User: The target is the cryptic POLO box 1 domain of Drosophila PLK4: EDRISVPPLNTKRLLPTRYKTKNAIMSILRNGEVVLEFLKFRPTYNEDRINDICRISDDGQRIIIYQPDPGRGLPVREQPPDLQIPSGDCVYNYDNLPSKHWKKYIYGARFVGLVKSK

The starting nanobody, numbered sequentially, is: DVQLVESGGGLVQAGGSLRLSCAASGFTSRNNIEYWGRQAPGKGREWVSFIIWKDGYIAYASSVKGRFTISRDNAKNTLYLQMNNLKPEDTALYYCAKIELFRSGLKRSWGQGTQVTVSS

A model of the two together, with the target as the first chain:
């Protein structure tokens, strides 16, 4: 398979929201961007920490994926962390998203689909 | 094929200010990210600030927040970094980058950098 299994997501006309699951916190920001905070339990902190962040533009075309604090993660707050671009290599477009990141995008697309269906 | 040229670096005393410019030439996408990074001697590259053209989103690294301001002049196709209250720790080669999204792909362009040296 040389392309991702879902079409580009879009958040057109969706209101901002934030939804926590066991493994991720998923948000639609005021500007329509989708932020996925993927969680990992860290015994040192005795809590779940943000291990990976995936931020997707409102039209689903620009994707930014990075680890905000490798090895430690970031604490969960009431809002997503401010966006970082640690290097230009963490920015992708939909058509060239590496397969190792497809599951993250699919989580975002499914989240947006659920928001639309309610 | 965007070409990026940085200027405005130099030697400045601590507490001083500099404004860096990054002039872009050639074709550019309206869907892009403009980015300032820096590399200090003996250290890895560090992001400083970026702007996302589509919605004007601006972010800063925590080490420069409140002191540096990113901006651009669309008519001159030039990105700026206003650096105030400079510290010796800000000494680095500063470079700009542009990440452009086209329908057919993604293009990354980098400048050569401009040296900023802050004396105590």
């Amino acid at each position: 398979e040389d392309r991702i299994s879902v079409p580009p997501l879009n958040t057109k006309r969706l209101l901002p929201t934030r939804y926590k699951t066991k493994n991720a916190i998923m948000s639609i920001l005021r500007n329509g961007e989708v932020v996925l905070e993927f969680l990992k339990f860290r015994p040192t902190y005795n809590e779940d920490r943000i291990n990976d962040i995936c931020r997707i533009s409102d039209d689903g075309q620009r994707i930014i994926i990075y680890q905000p604090d490798p090895g430690r993660g970031l604490p969960v707050r009431e809002q997503p962390p401010d966006l970082q671009i640690p290097s230009g290599d963490c920015v992708y477009n939909y058509d060239n998203l590496p397969s190792k990141h497809w599951k993250k995008y699919i989580y975002g697309a499914r989240f947006v689909g659920l928001v639309k269906s309610k | 094929d965007v070409q990026l040229v940085e200027s405005g670096g130099g030697l400045v005393q601590a507490g001083g200010s500099l404004r860096l410019s990054c002039a872009a030439s050639g074709f550019t996408s309206r869907n892009n990210i403009e980015y300032w990074g820096r590399q200090a001697p003996g250290k890895g590259r560090e992001w400083v600030s970026f702007i996302i053209w589509k919605d004007g989103y601006i972010a800063y690294a925590s080490s420069v927040k409140g002191r540096f301001t990113i901006s651009r002049d669309n008519a001159k196709n030039t990105l700026y970094l206003q650096m105030n209250n400079l510290k010796p720790e800000d000494t680095a080669l500063y470079y700009c980058a542009k990440i452009e999204l086209f329908r057919s792909g993604l293009k990354r362009s980098w400048g050569q950098g401009t040296q900023v040296t802050v004396s105590s």

Reply: All structures and binding outcomes here are predictions, with no measurements behind them.

User: True or false: the nanobody substitutions I33H and Y57M would favor binding.

Reply: False; predicted binding falls sharply. Originally, I33 in CDR1 rests against target I85 and V91, while Y57 in CDR2 hydrogen-bonds to the backbone of target L83. The variant has no reliable docked position. Polar histidine may suit that hydrophobic patch poorly, but either substitution could be responsible.

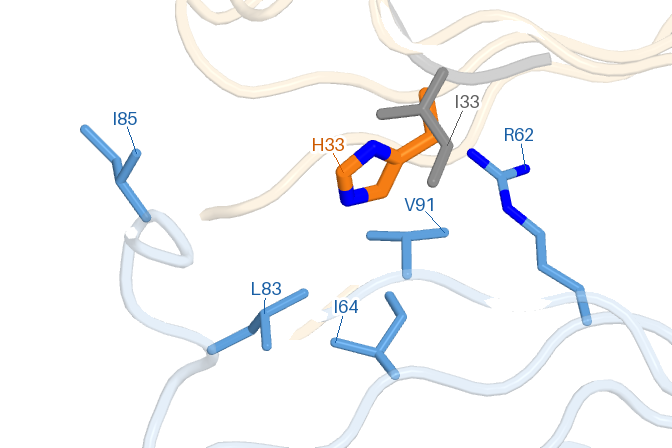
I33H near target I85 and V91, with old side chains gray, new ones orange and target residues blue. Dashes in these pictures mark polar contacts in a single prediction; the text goes by what most predictions agree on, which may be fewer bonds.

User: Do D55Y and L101N hurt or help?

Reply: They hurt predicted binding and leave the placement uncertain. D55Y removes a negative charge near target E33, but L101N in CDR3 replaces a leucine lying against target R62 and N93, possibly sacrificing nonpolar packing.

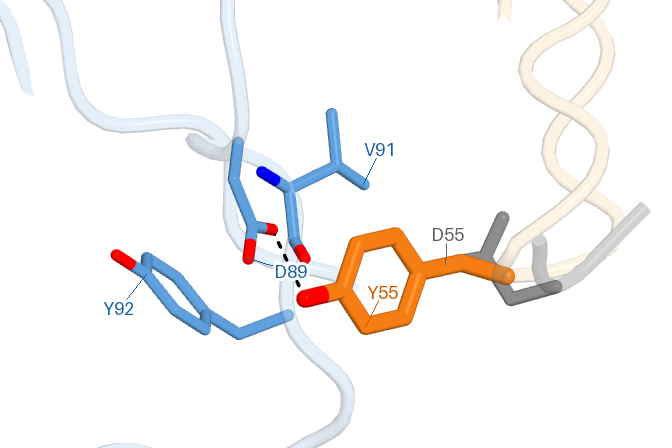
D55Y with target D89, V91 and Y92, the old binder overlaid on the new pose.

User: N31Q with G105S would impair recognition. True?

Reply: Not true; predicted recognition holds steady. Binder position 31 goes from no lasting contact to grazing target D59, and 105 brushes target N93 and N96 either way. Both seem peripheral, and the start remains the current lead.

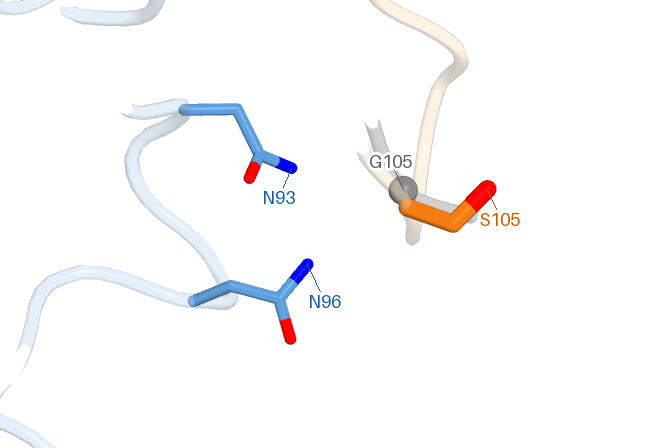
G105S beside target N93 and N96.

User: Do D55L and R103K leave binding unchanged?

Reply: No, predicted binding drops steeply, with no dependable pose. Binder D55 faces a like charge and R103 only skims target D95, so the old contacts don't explain the loss.

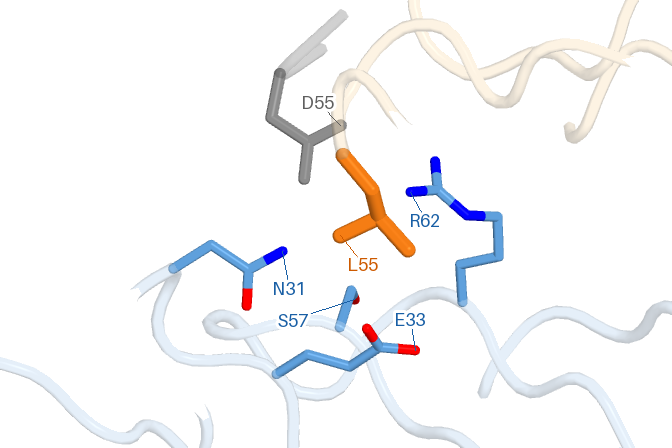
D55L with target E33 and R62.

User: True or false: R103N with L106I would favor binding.

Reply: False; modelled binding is about the same. Binder position 103 stays marginal, while isoleucine keeps leucine's contacts with target V91 and Y92 and adds N93, a conservative hydrophobic exchange.

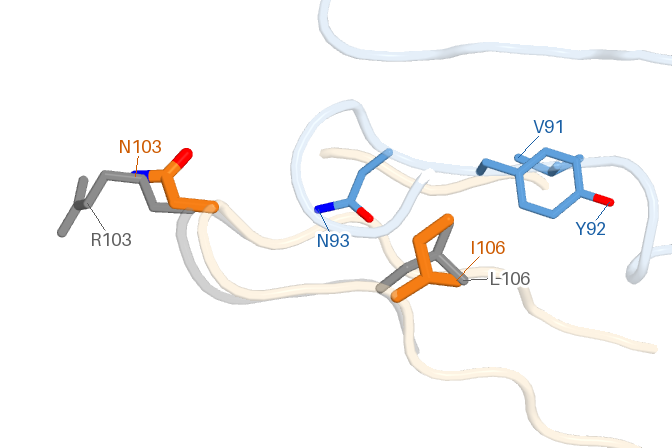
L106I and R103N with target V91, Y92 and N93.

User: Say whether L101Y with L106M hurts or helps.

Reply: It hurts predicted binding badly. The two leucines cover target R62 and the V91–N93 strand, and the variant cannot be placed confidently. Bulkier or longer side chains may fit poorly there.

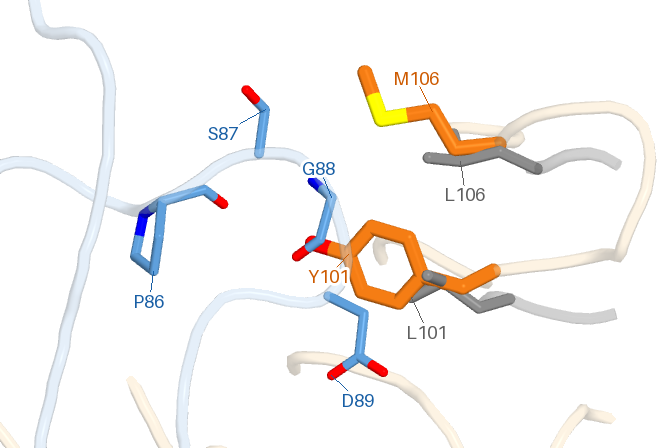
L101Y and L106M with target P86 to D89, the old binder overlaid on the new pose.

User: Y35Q, I52W and I99V would impair recognition. True?

Reply: True, severely, in the prediction. Binder Y35 contacts target I85 and hydrogen-bonds to the P86 backbone, I52 meets target R62, and I99 meets target G88 and V91. With no trustworthy new pose, the three effects cannot be separated.

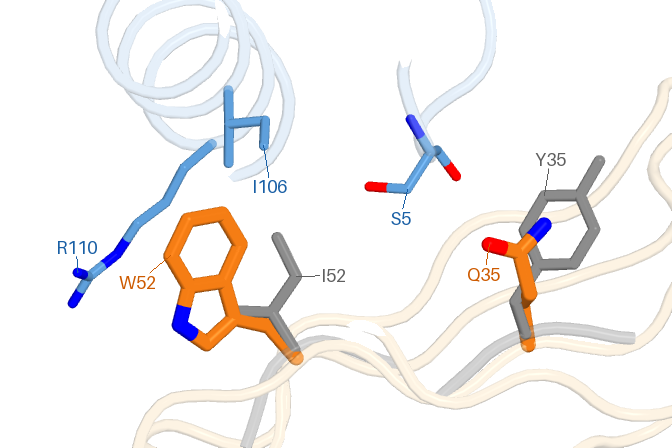
Y35Q and I52W with target S5, I106 and R110, the old binder overlaid on the new pose.

User: Do I52A, K54N and Y57W leave binding unchanged?

Reply: No, computed binding goes down, and the docking is uncertain. Plausible costs are less packing against target R62, loss of binder K54's salt bridge to target D59, and loss of Y57's hydrogen bond.

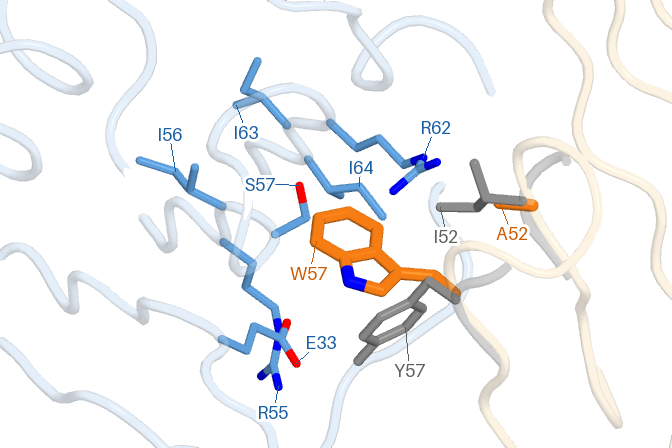
Y57W and I52A with target E33, R55 and R62, the old binder overlaid on the new pose.

User: True or false: N31D, S104G and L106V would favor binding.

Reply: True; predicted binding improves, making this the current lead. Where S104 grazes target N96, G104 forms a backbone hydrogen bond to target D95, perhaps through glycine's flexibility. Position 106 shifts from target V91 and Y92 to Y92 and N93, while binder 31 still lacks a steady partner. No substitution earns the credit alone.

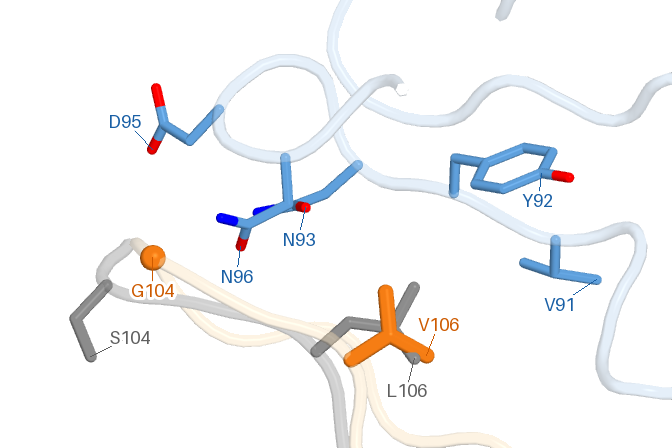
L106V and S104G with target Y92, N93 and D95.

User: Do Y35L and I52Y hurt or help?

Reply: They hurt predicted binding greatly, leaving no reliable pose. Leucine cannot reproduce tyrosine's hydrogen bond to the target P86 backbone, and a ring at 52 may crowd target R62.

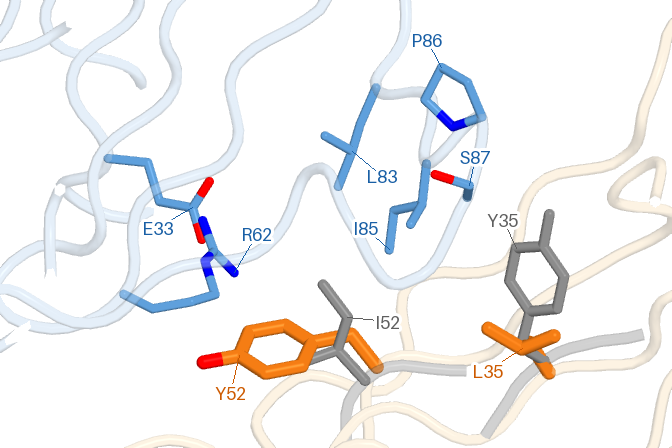
I52Y and Y35L with target R62, I85 and P86.

User: F50M with F102L would impair recognition. True?

Reply: True, though the predicted loss is slight. Framework position 50 keeps target L83 and I85 but loses Q84, and binder Y35's contacts shift, suggesting the flat ring fits better. Position 102 retains its backbone hydrogen bond to target N93.

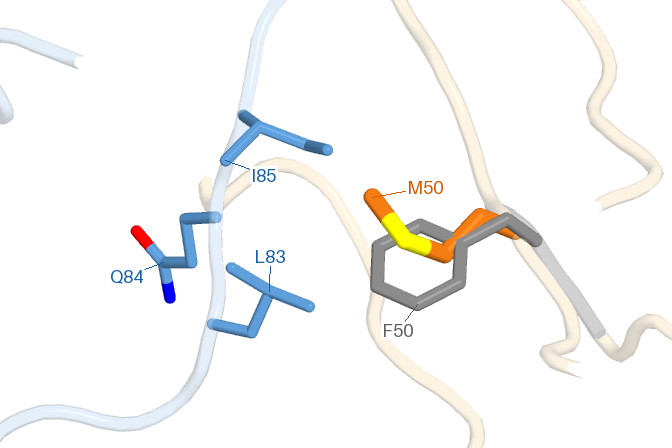
F50M against target L83, Q84 and I85.

User: Do L101V and K107R leave binding unchanged?

Reply: Yes, essentially, in the model. The smaller valine gives up target V91 but keeps R62 and N93, and binder 107 has no stable contact either way. Neither substitution is carried forward from this variant.

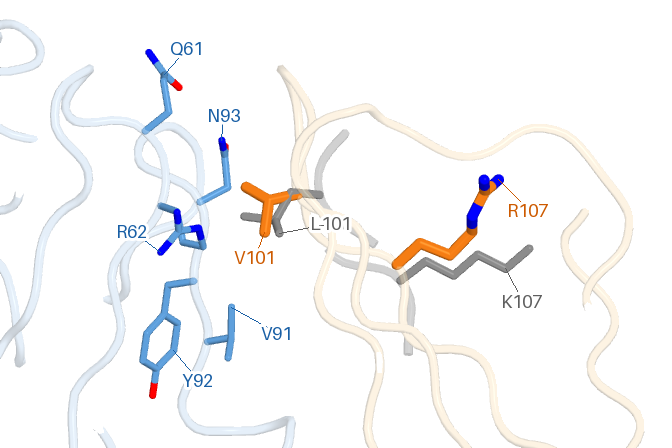
L101V and K107R with target R62, V91 and N93.

User: True or false: F102L, G105Y and R108K would favor binding.

Reply: False; they are predicted to disfavor it. Lysine keeps the salt bridge to target D89 but loses arginine's hydrogen bonds to the target G88 and V91 backbone. That is a likely cost, since L102 keeps, and Y105 gains, a backbone bond to target N93.

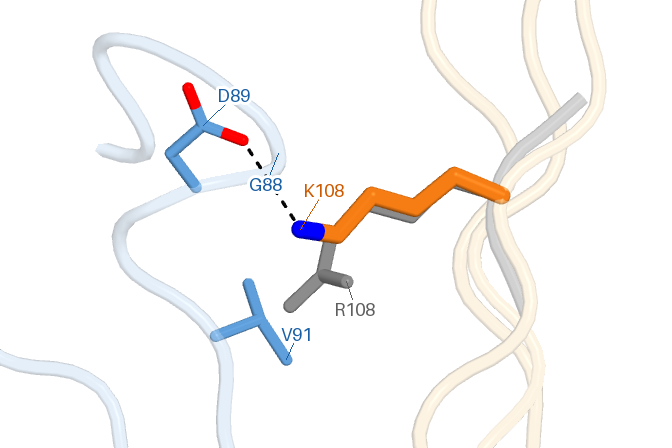
R108K with target G88, D89 and V91.

User: Say whether L101Y, G104Y and G105S hurt or help.

Reply: They hurt modelled binding heavily, and no clear pose emerges. Tyrosines replace the leucine against target R62, V91 and N93 and the glycine bonded to target D95. Both variants containing L101Y fare badly, suggesting crowding, though neither isolates it.

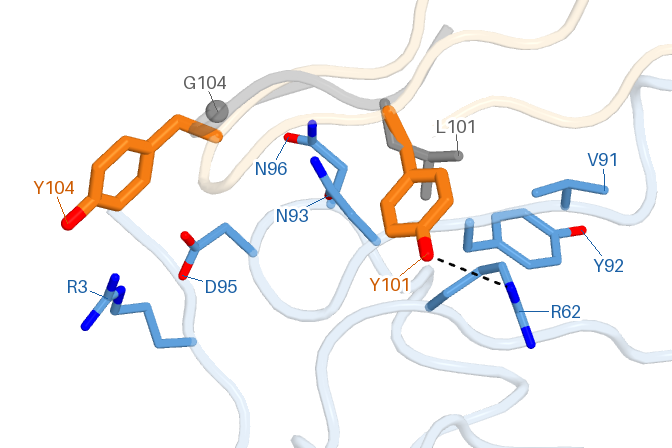
L101Y and G104Y with target R62, N93 and D95.

User: D55I, Y57R and R103P would impair recognition. True?

Reply: Not true; predicted recognition stays level, and the current lead stands. I55 removes the like charge near target E33, but R57 loses the hydrogen bond to target L83 and approaches positively charged target R55. These effects may cancel. P103 only grazes target D95.

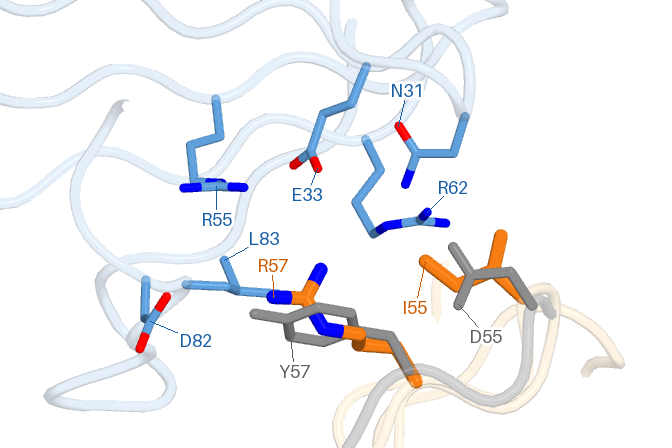
Y57R and D55I with target E33, R55 and L83.

User: Do R30S, D55E and Y57S leave binding unchanged?

Reply: No, expected binding dips slightly. E55 gains a salt bridge to target R62 but sits near acidic target E33 and D58. S57 trades target L83 for a hydrogen bond to target N31, perhaps a poor exchange. Binder position 30 makes no steady contact either way.

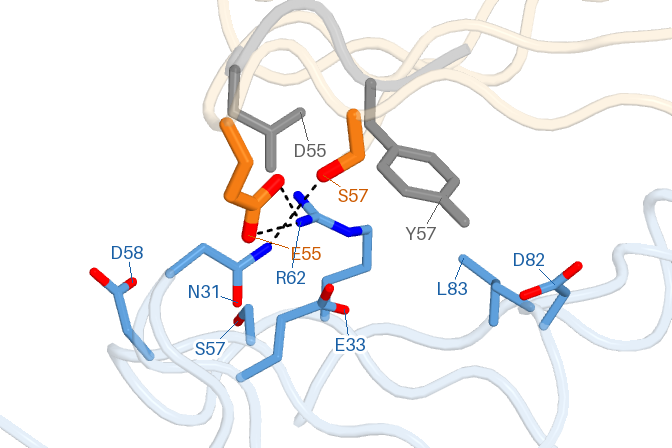
D55E and Y57S with target N31, E33, R62 and L83.

User: True or false: D55I with R103P would favor binding.

Reply: True; predicted binding rises greatly, and this becomes the current lead. Isoleucine lies against target E33, replacing likely repulsion with packing. Proline still skims target D95 and may stiffen CDR3. The earlier variant differs only by Y57R, so that arginine evidently masks this pair's benefit.

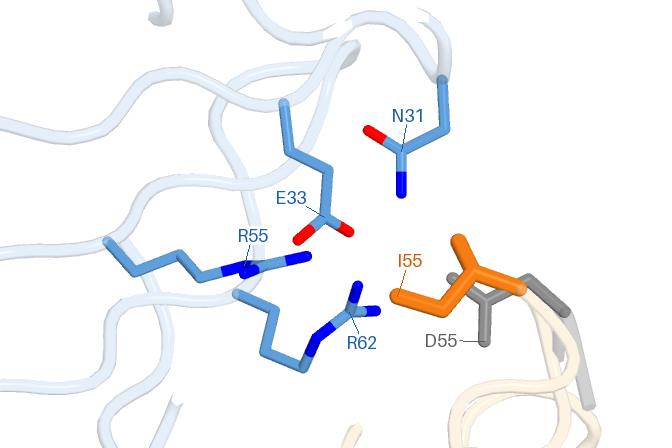
D55I with target E33, R55 and R62.

User: Do Y57E and L101V hurt or help?

Reply: They help predicted binding, and both are kept. E57 loses the backbone bond to target L83 but still touches that residue and forms a salt bridge with target R55, despite nearby target E33. V101 again keeps target R62 and N93. The charge pairing plausibly drives the gain, though it is not isolated.

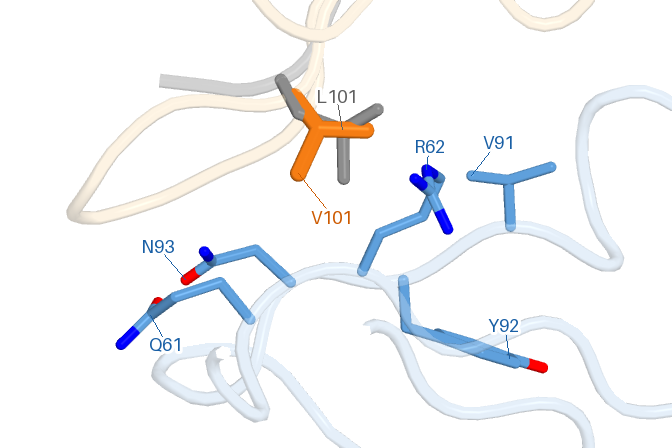
L101V with target R62, V91 and N93.

User: Which design is best overall?

Reply: The one carrying N31D, D55I, Y57E, L101V, R103P, S104G and L106V, predicted to bind far better than the start, with a confidently modelled interface: DVQLVESGGGLVQAGGSLRLSCAASGFTSRDNIEYWGRQAPGKGREWVSFIIWKIGEIAYASSVKGRFTISRDNAKNTLYLQMNNLKPEDTALYYCAKIEVFPGGVKRSWGQGTQVTVSS

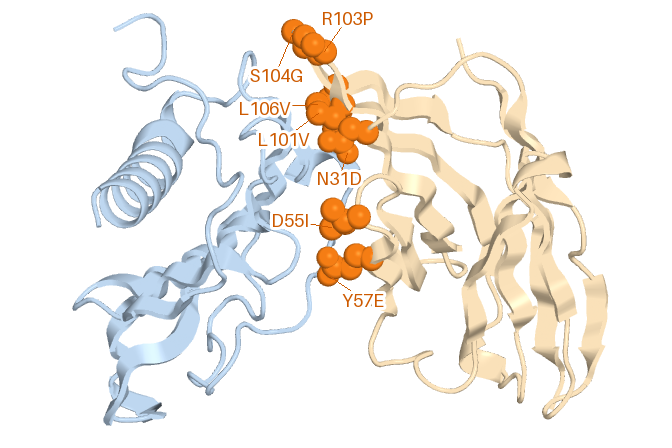
The final complex, target pale blue and binder pale orange, with substituted side chains as orange spheres.

User: What does this target want from a binder?

Reply: The predictions favor hydrophobic and aromatic binder residues, I33, Y35, W47, F50 and I99, over target L83–P86 and V91, with Y35 and R108 hydrogen-bonding to the target backbone. In CDR3, they favor compact aliphatic side chains at 101 and 106, and backbone bonds from F102 and G104 to the target N93–D95 stretch.

Around this core, they favor complementary charges: binder D31 with target R62, K54 with target D58 and D59, E57 with target R55, K65 with target D82, and R108 with target D89. Isoleucine suits binder 55 alongside P103, but hydrophobicity alone is no guarantee, since variants with leucine or tyrosine there lose ground.

They disfavor arginine at binder 57. More tentatively, because these substitutions come in combinations, they disfavor large rings at 52, 101 and 104, and replacing I33, Y35 or R108.